Engineer: The target is a DnaA C-terminal domain-containing protein from Flavobacteriaceae. Its site mixes hydrophobic helix surfaces with charged side chains, so a nanobody must cover the first without stranding the second away from water.

Target sequence: MKKLIITTISELLGFDGNEIFLKSRKQKYVFARQMSFYYLRNELFWTQIKIGELFDVDHATVIFGIKSFKTRLEIYNEDKIIYLKFKAVLKHGKIDEKELLSAFIIKNKRYLSENLKNYLTAAL

Starting nanobody: QVQLVESGGGLVQAGGSLRLSCAASGISISNFPMAWYRQDPGKQRALVARIYILGNTKYDDSVKGRFTISRDNAKNTVHLQMNSLKPEDTAVYYCNANSRVRRLDYWGQGTQVTVSS

Co-folded model of the target and the binder:
Amino acid sequence: MKKLIITTISELLGFDGNEIFLKSRKQKYVFARQMSFYYLRNELFWTQIKIGELFDVDHATVIFGIKSFKTRLEIYNEDKIIYLKFKAVLKHGKIDEKELLSAFIIKNKRYLSENLKNYLTAAL
Amino acid sequence: QVQLVESGGGLVQAGGSLRLSCAASGISISNFPMAWYRQDPGKQRALVARIYILGNTKYDDSVKGRFTISRDNAKNTVHLQMNSLKPEDTAVYYCNANSRVRRLDYWGQGTQVTVSS
């Protein structure tokens, strides 16, 4: 799991993915670390304690990180797109970007404006 | 069947510009780090520029400020804009799609760039 997350972060974001397992407070590493917490919790159903063990942080840090990243997904369209691609790369699947965007739009239909739907479609 | 097909190479005078293009088929480039490499006779291929999935870029120091890598996911193409060309930029240029997560590595046939003094 650790190697897979590191390699996925590197291909997606273009920095050394090992940095998210260090104590760096740089915003790009904090973002990628919290994105990884959110993925492990919401897609793989890991406990916050288990996630904390992987990253060598207490589970309170994990709880805060998950909440912070969830808030980013609710506010920022670009972060939604980043997370969608993170999941796609990490799962190793051949994922049609239009199918993935369509599934995201359907799942989140009540929270999306028409402008946001158009933006997400154009970004693919 | 995956193909990467380079175009836009050729002969140009020093100080000139070229735009290399890489058309991909059989894969969606939106899910790959994409790169341009160069090869000099008798040497290994060397990284010139890379663009990561979300658009962050990396350049060899010798080309910073002169070359720009870009991607067009809708057209499934990657480009290298080469400005202020020098004779030392003369090489065969290759398009590359590589994913370590997916254990995939694809190369084009190469396109010759020749810069005369």
């Amino acid at each position: 799991m650790k190697k897979l997350i590191i390699t996925t972060i590197s291909e997606l974001l273009g920095f050394d993915g090992n940095e998210i397992f260090l104590k760096s407070r740089k915003q790009k590493y904090v973002f990628a670390r919290q994105m990884s917490f959110y993925y492990l919790r919401n897609e793989l159903f890991w406990t916050q304690i288990k996630i904390g063990e992987l990253f060598d942080v207490d589970h309170a840090t994990v709880i805060f990180g998950i909440k912070s990243f969830k808030t980013r997904l609710e506010i920022y369209n670009e972060d939604k797109i980043i997370y969608l691609k993170f999941k796609a790369v990490l799962k190793h699947g051949k994922i049609d970007e239009k199918e993935l965007l369509s599934a995201f739009i359907i799942k989140n239909k009540r929270y999306l404006s028409e402008n946001l739907k158009n933006y997400l479609t154009a970004a693919l | 069947q995956v193909q990467l097909v380079e175009s836009g190479g050729g002969l140009v005078q020093a100080g000139g510009s070229l735009r290399l293009s890489c058309a991909a088929s059989g894969i969606s480039i939106s899910n790959f780090p994409m790169a341009w490499y160069r090869q000099d006779p008798g040497k290994q291929r060397a990284l010139v520029a890379r663009i990561y999935i979300l658009g962050n870029t990396k350049y060899d120091d010798s080309v910073k400020g002169r070359f720009t890598i870009s991607r067009d996911n809708a057209k499934n193409t990657v480009h290298l804009q080469m400005n202020s060309l020098k004779p030392e930029d003369t090489a065969v240029y290759y398009c590359n799609a590589n994913s370590r997560v997916r254990r995939l590595d694809y190369w084009g046939q190469g396109t010759q760039v020749t810069v005369s003094s």

Analyst: All structures and outcomes here are computational estimates, and none has been measured. Numbering runs sequentially along each chain, following no antibody scheme.

Engineer: Does S to Y at position 99 retain, exceed or fall short of the starting design's binding?

Analyst: It is predicted to fall far short. The binder's S99, in CDR3, hydrogen-bonds to target E11. With tyrosine, no reliable complex emerges, perhaps because the ring cannot fit where the small hydroxyl sits.

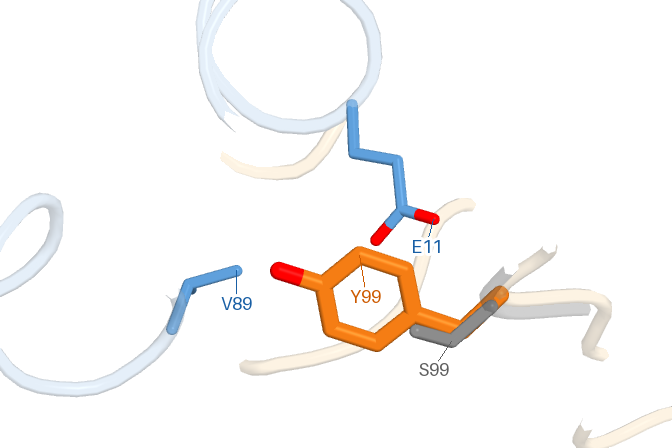
S to Y at position 99, overlaid on the earlier pose, with the old side chain gray, the new one orange and target E11 and V89 blue. Throughout, dashed lines are the polar contacts of just the one model drawn; a bond that most other predictions lack is treated as absent in the text.

Engineer: I need at least the starting design's binding. Does I to L at position 53 with L to A at position 54 clear that bar?

Analyst: Yes, by a wide predicted margin, and it becomes the current lead. Both CDR2 positions keep their backbone-to-backbone hydrogen bonds with target E11 and L12. Binder L53 adds a backbone bond to target K85, while A54 still touches target L12 but gives up I82 and K85. Binder N31 now meets target K94, and binder N56 loses its bond to target L13. The loop may seat better, but neither mutation can be credited alone.

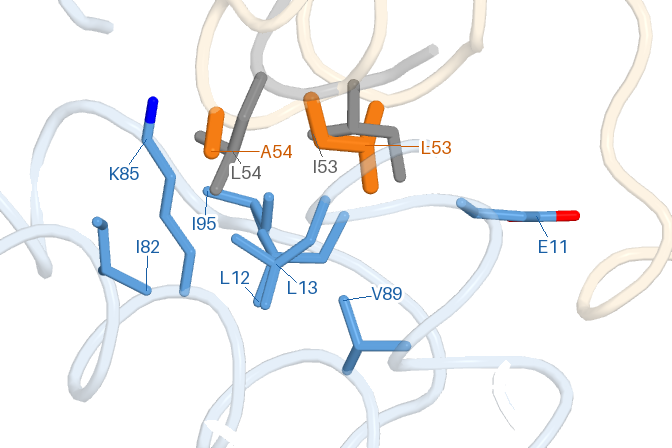
I to L at position 53 and L to A at position 54, near target E11, L12, I82 and K85.

Engineer: Is A to D at position 54 an improvement over the current lead?

Analyst: No, it is a large predicted step backward. Alanine lies against target L12, and aspartate yields no dependable pose. Burying a carboxylate against leucine is probably costly.

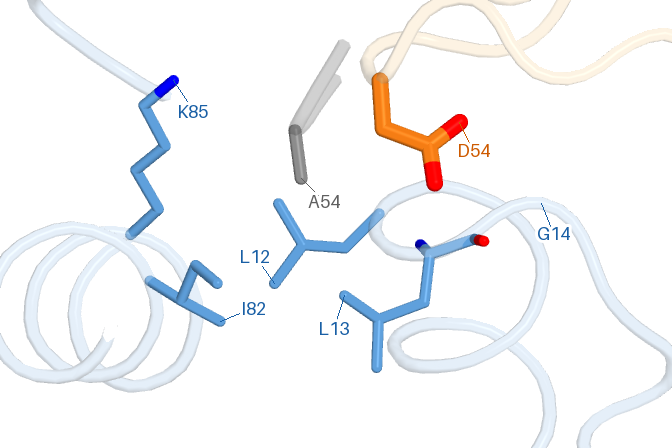
A to D at position 54, near target L12, I82 and K85.

Engineer: Sort S to Y at position 30 with V to Q at position 101: stronger, weaker or no change?

Analyst: Much weaker, as modelled. In CDR1, Y30 trades serine's hydrogen bond with target E97 for bonds to target K85 and L124. In CDR3, Q101 bonds to target T8 but loses valine's packing against target E11 and V89. Binder R71 also approaches the like-charged target K85. Lost hydrophobic contact or repulsion could be responsible, and the mutations' effects cannot be separated.

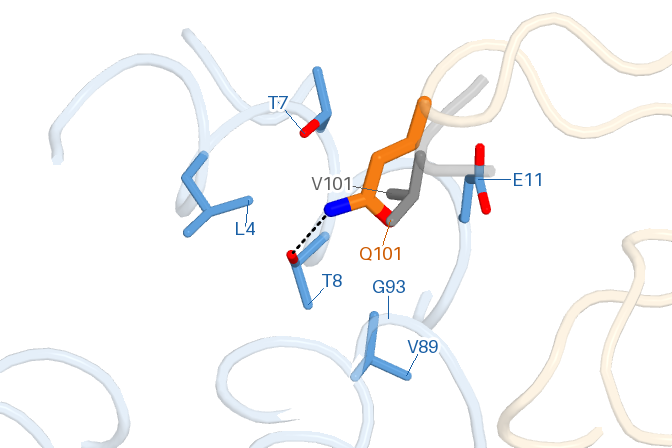
V to Q at position 101, near target T7, T8, E11 and V89.

Engineer: Does N to H at position 31 with V to D at position 101 retain, exceed or fall short of the current lead?

Analyst: It falls far short in the predictions, with no trustworthy pose. In the current lead, binder N31 touches target K94 and I95, and binder V101 touches target T7, E11 and V89. Aspartate could repel that glutamate, though histidine may contribute too.

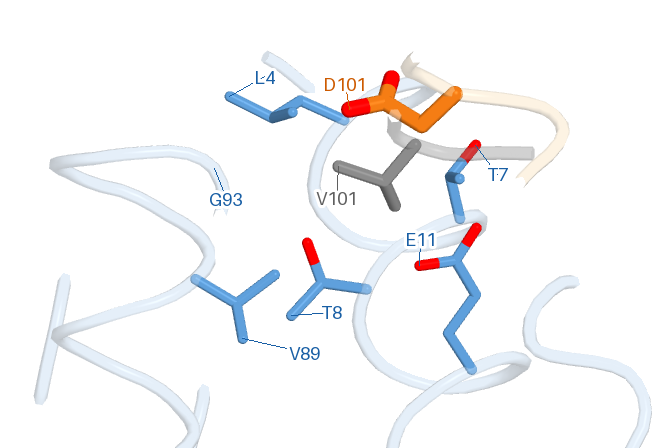
V to D at position 101, near target T7, E11 and V89.

Engineer: Is R to K at position 100 at least as good as the current lead?

Analyst: Yes, it is expected to match it. Either residue bonds to target E11 through its backbone, which likely explains why exchanging positive side chains matters little. Arginine stays.

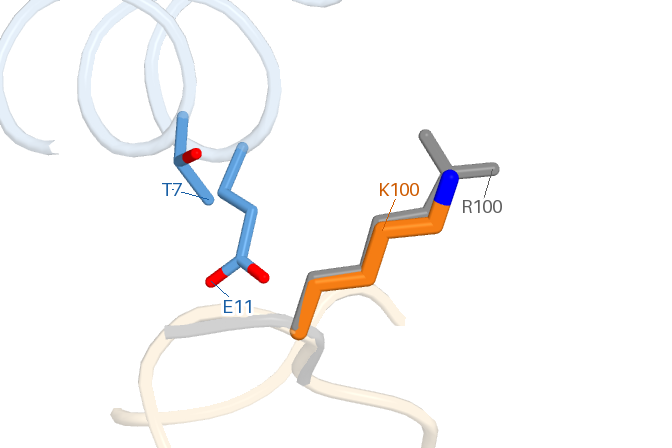
R to K at position 100, near target T7 and E11.

Engineer: Is S to T at position 99 an improvement?

Analyst: Yes, a predicted improvement, and it is carried forward. Threonine keeps the hydrogen bond to target E11. Binder N73 gains a bond and packing with target E97, while binder V101 leaves target E11 and reaches G93. The added methyl may subtly reposition the loop.

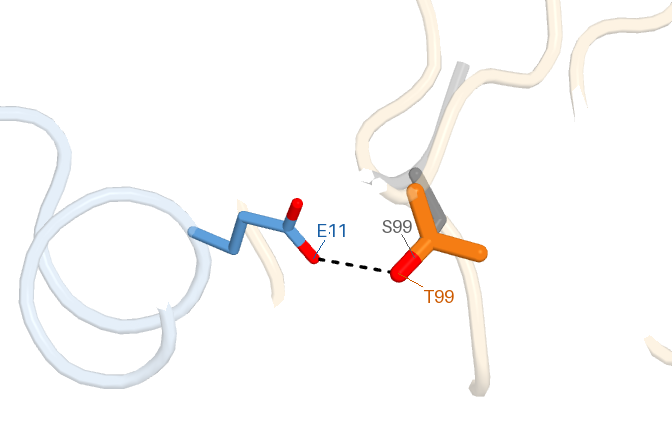
S to T at position 99, beside target E11.

Engineer: Where does T to R at position 99 belong: stronger, weaker or unchanged?

Analyst: Weaker, by prediction. Arginine forms a salt bridge with target E11 and bonds to the backbone of target G93, but binder V101 loses its hold on target V89 and G93. The long side chain seems to gain contacts at its neighbor's expense.

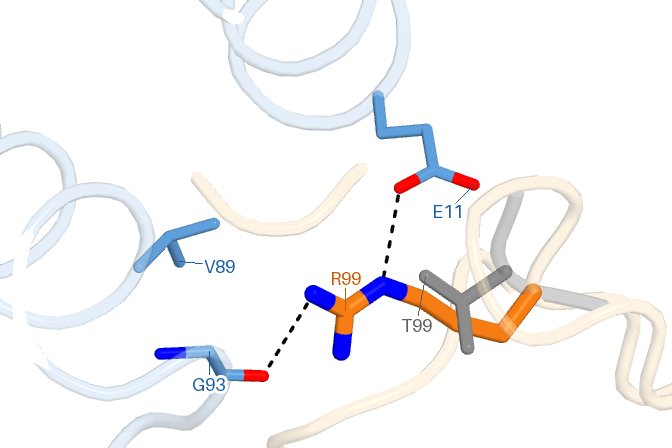
T to R at position 99, near target E11, V89 and G93.

Engineer: Does Y to G at position 52 with R to L at position 100 retain, exceed or fall short of the current lead?

Analyst: Its computed binding falls far short, and no convincing complex forms. Glycine removes the CDR2 ring covering target E11 and G14, and may loosen the loop. Leucine removes a positive charge from a residue whose backbone bonds to target E11. Either could matter.

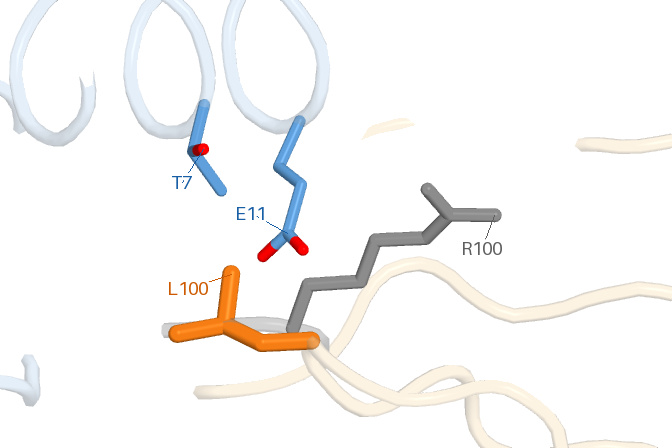
R to L at position 100, overlaid on the earlier pose, near target T7 and E11.

Engineer: Does N to S at position 31 clear the bar set by the current lead?

Analyst: Yes, it is predicted to surpass it, and becomes the current lead. Serine keeps the contact with target K94 and the bond to the backbone of target I95, though it no longer packs against I95. Binder N73 also stops packing against target E97. The contacts don't explain the gain.

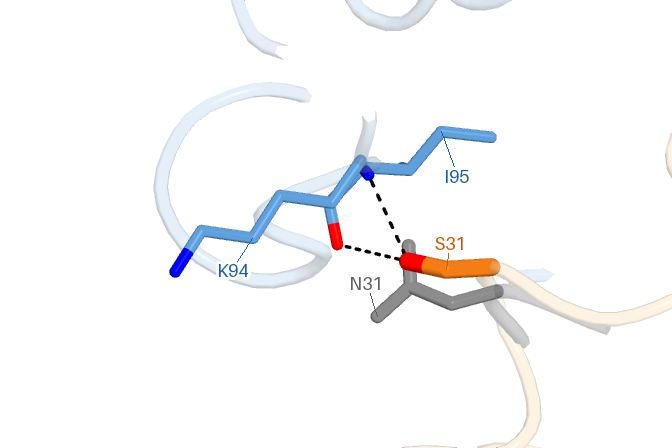
N to S at position 31, near target K94 and I95.

Engineer: Does V to T at position 101 improve binding?

Analyst: No, the prediction is a large step backward. Valine rests against target V89 and G93, whereas threonine touches target T7 instead. The two have similar shapes, so replacing a methyl with a hydroxyl probably spoils a hydrophobic fit.

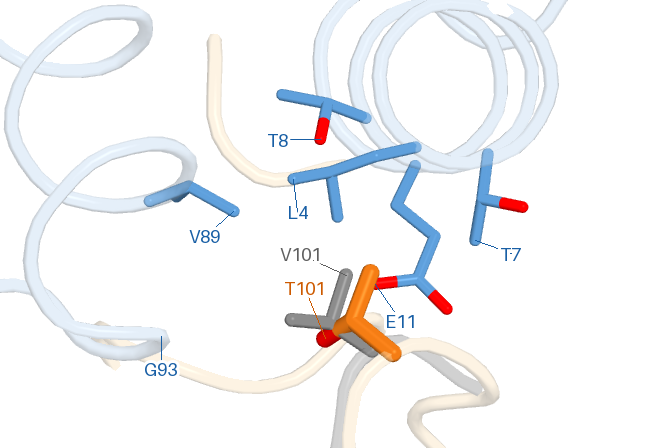
V to T at position 101, near target T7, V89 and G93.

Engineer: Sort T to F at position 99: stronger, weaker or no change?

Analyst: Far weaker, as computed. The ring presses against target E11 and V89 but cannot make threonine's hydrogen bond. Binder V101 loses target G93, and binder S31 loses target K94. New bonds from binder S28 and S30 to target E97 apparently don't compensate.

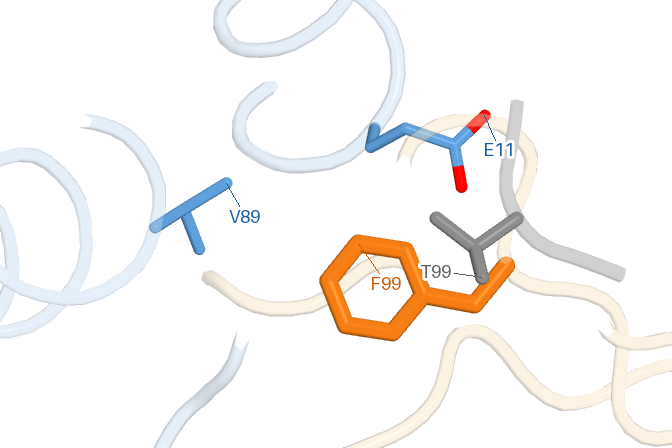
T to F at position 99, near target E11 and V89.

Engineer: Does Y to F at position 52 retain, exceed or fall short of the current lead's binding?

Analyst: It is predicted to retain it. Both rings cover target E11 and G14, suggesting the hydroxyl is dispensable. Tyrosine stays.

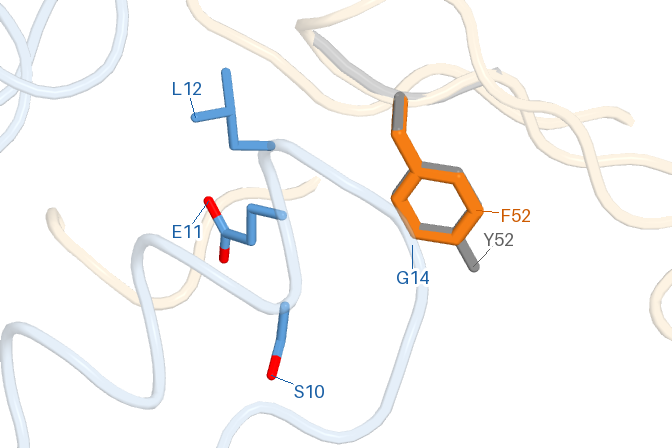
Y to F at position 52, near target E11 and G14.

Engineer: Does R to E at position 103 give a design at least as good?

Analyst: Yes, a match in modelled binding. Neither residue contacts the target consistently from this CDR3 position, which probably explains why charge reversal is tolerated. The current lead keeps arginine.

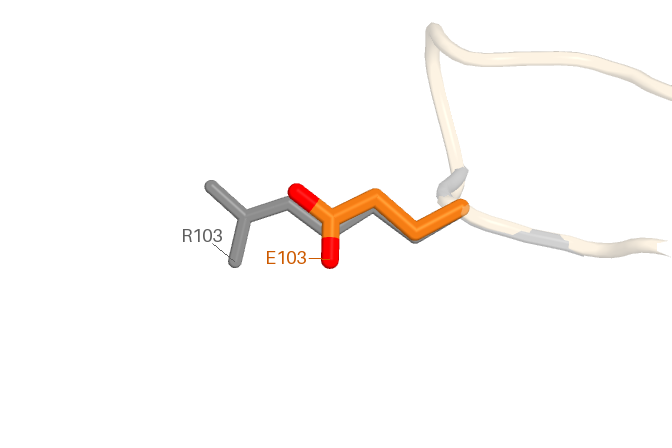
R to E at position 103, with no target residue close enough to draw.

Engineer: Is Y to F at position 52 with T to S at position 99 an improvement?

Analyst: No, a predicted step backward. Binder F52 adds contact with target L13, and binder S99 still bonds to target E11. Binder V101 regains its backbone bond to target E11 but loses G93. Since phenylalanine alone is neutral and threonine beats serine in the earlier comparison, position 99 is the likelier cause.

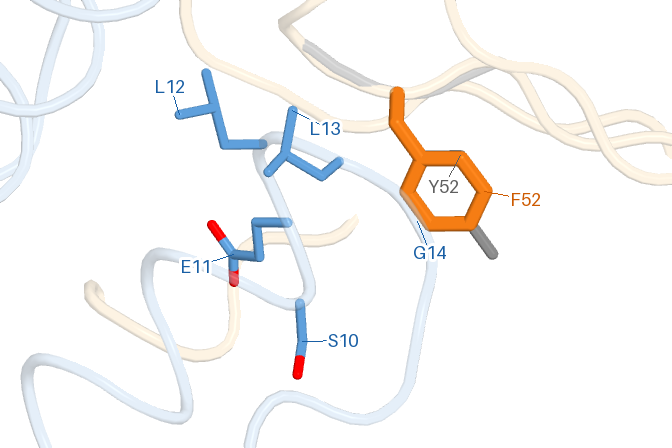
Y to F at position 52, near target E11, L13 and G14.

Engineer: Which design is best overall?

Analyst: The one combining N to S at position 31, I to L at position 53, L to A at position 54 and S to T at position 99. It is predicted to bind far better than the start, with a confidently modelled interface.

Final sequence: QVQLVESGGGLVQAGGSLRLSCAASGISISSFPMAWYRQDPGKQRALVARIYLAGNTKYDDSVKGRFTISRDNAKNTVHLQMNSLKPEDTAVYYCNANTRVRRLDYWGQGTQVTVSS

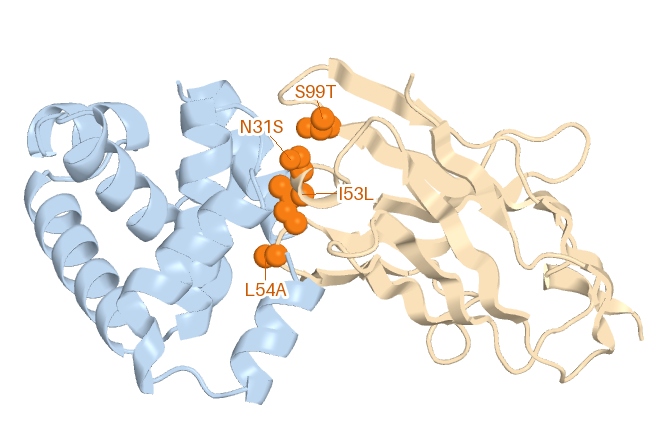
The final complex, with the target pale blue, the binder pale orange and the side chains that differ from the start as orange spheres.

Engineer: What does this target want from a binder?

Analyst: The predictions favor surrounding target E11 with a ring at binder position 52, a backbone bond from position 100 and a small hydroxyl side chain at 99, preferably threonine. They favor binder L53 and A54 together, pairing backbones with target E11 and L12, and nonpolar valine at 101 against target V89 and G93. Small polar serines at binder positions 30 and 31 bond to the backbone of target I95.

They disfavor bulk at binder position 99, aspartate at 54 and polar residues at 101, while tolerating phenylalanine at 52, lysine at 100 and glutamate at 103. Added contacts, even a salt bridge, need not improve predicted binding when neighboring packing is lost.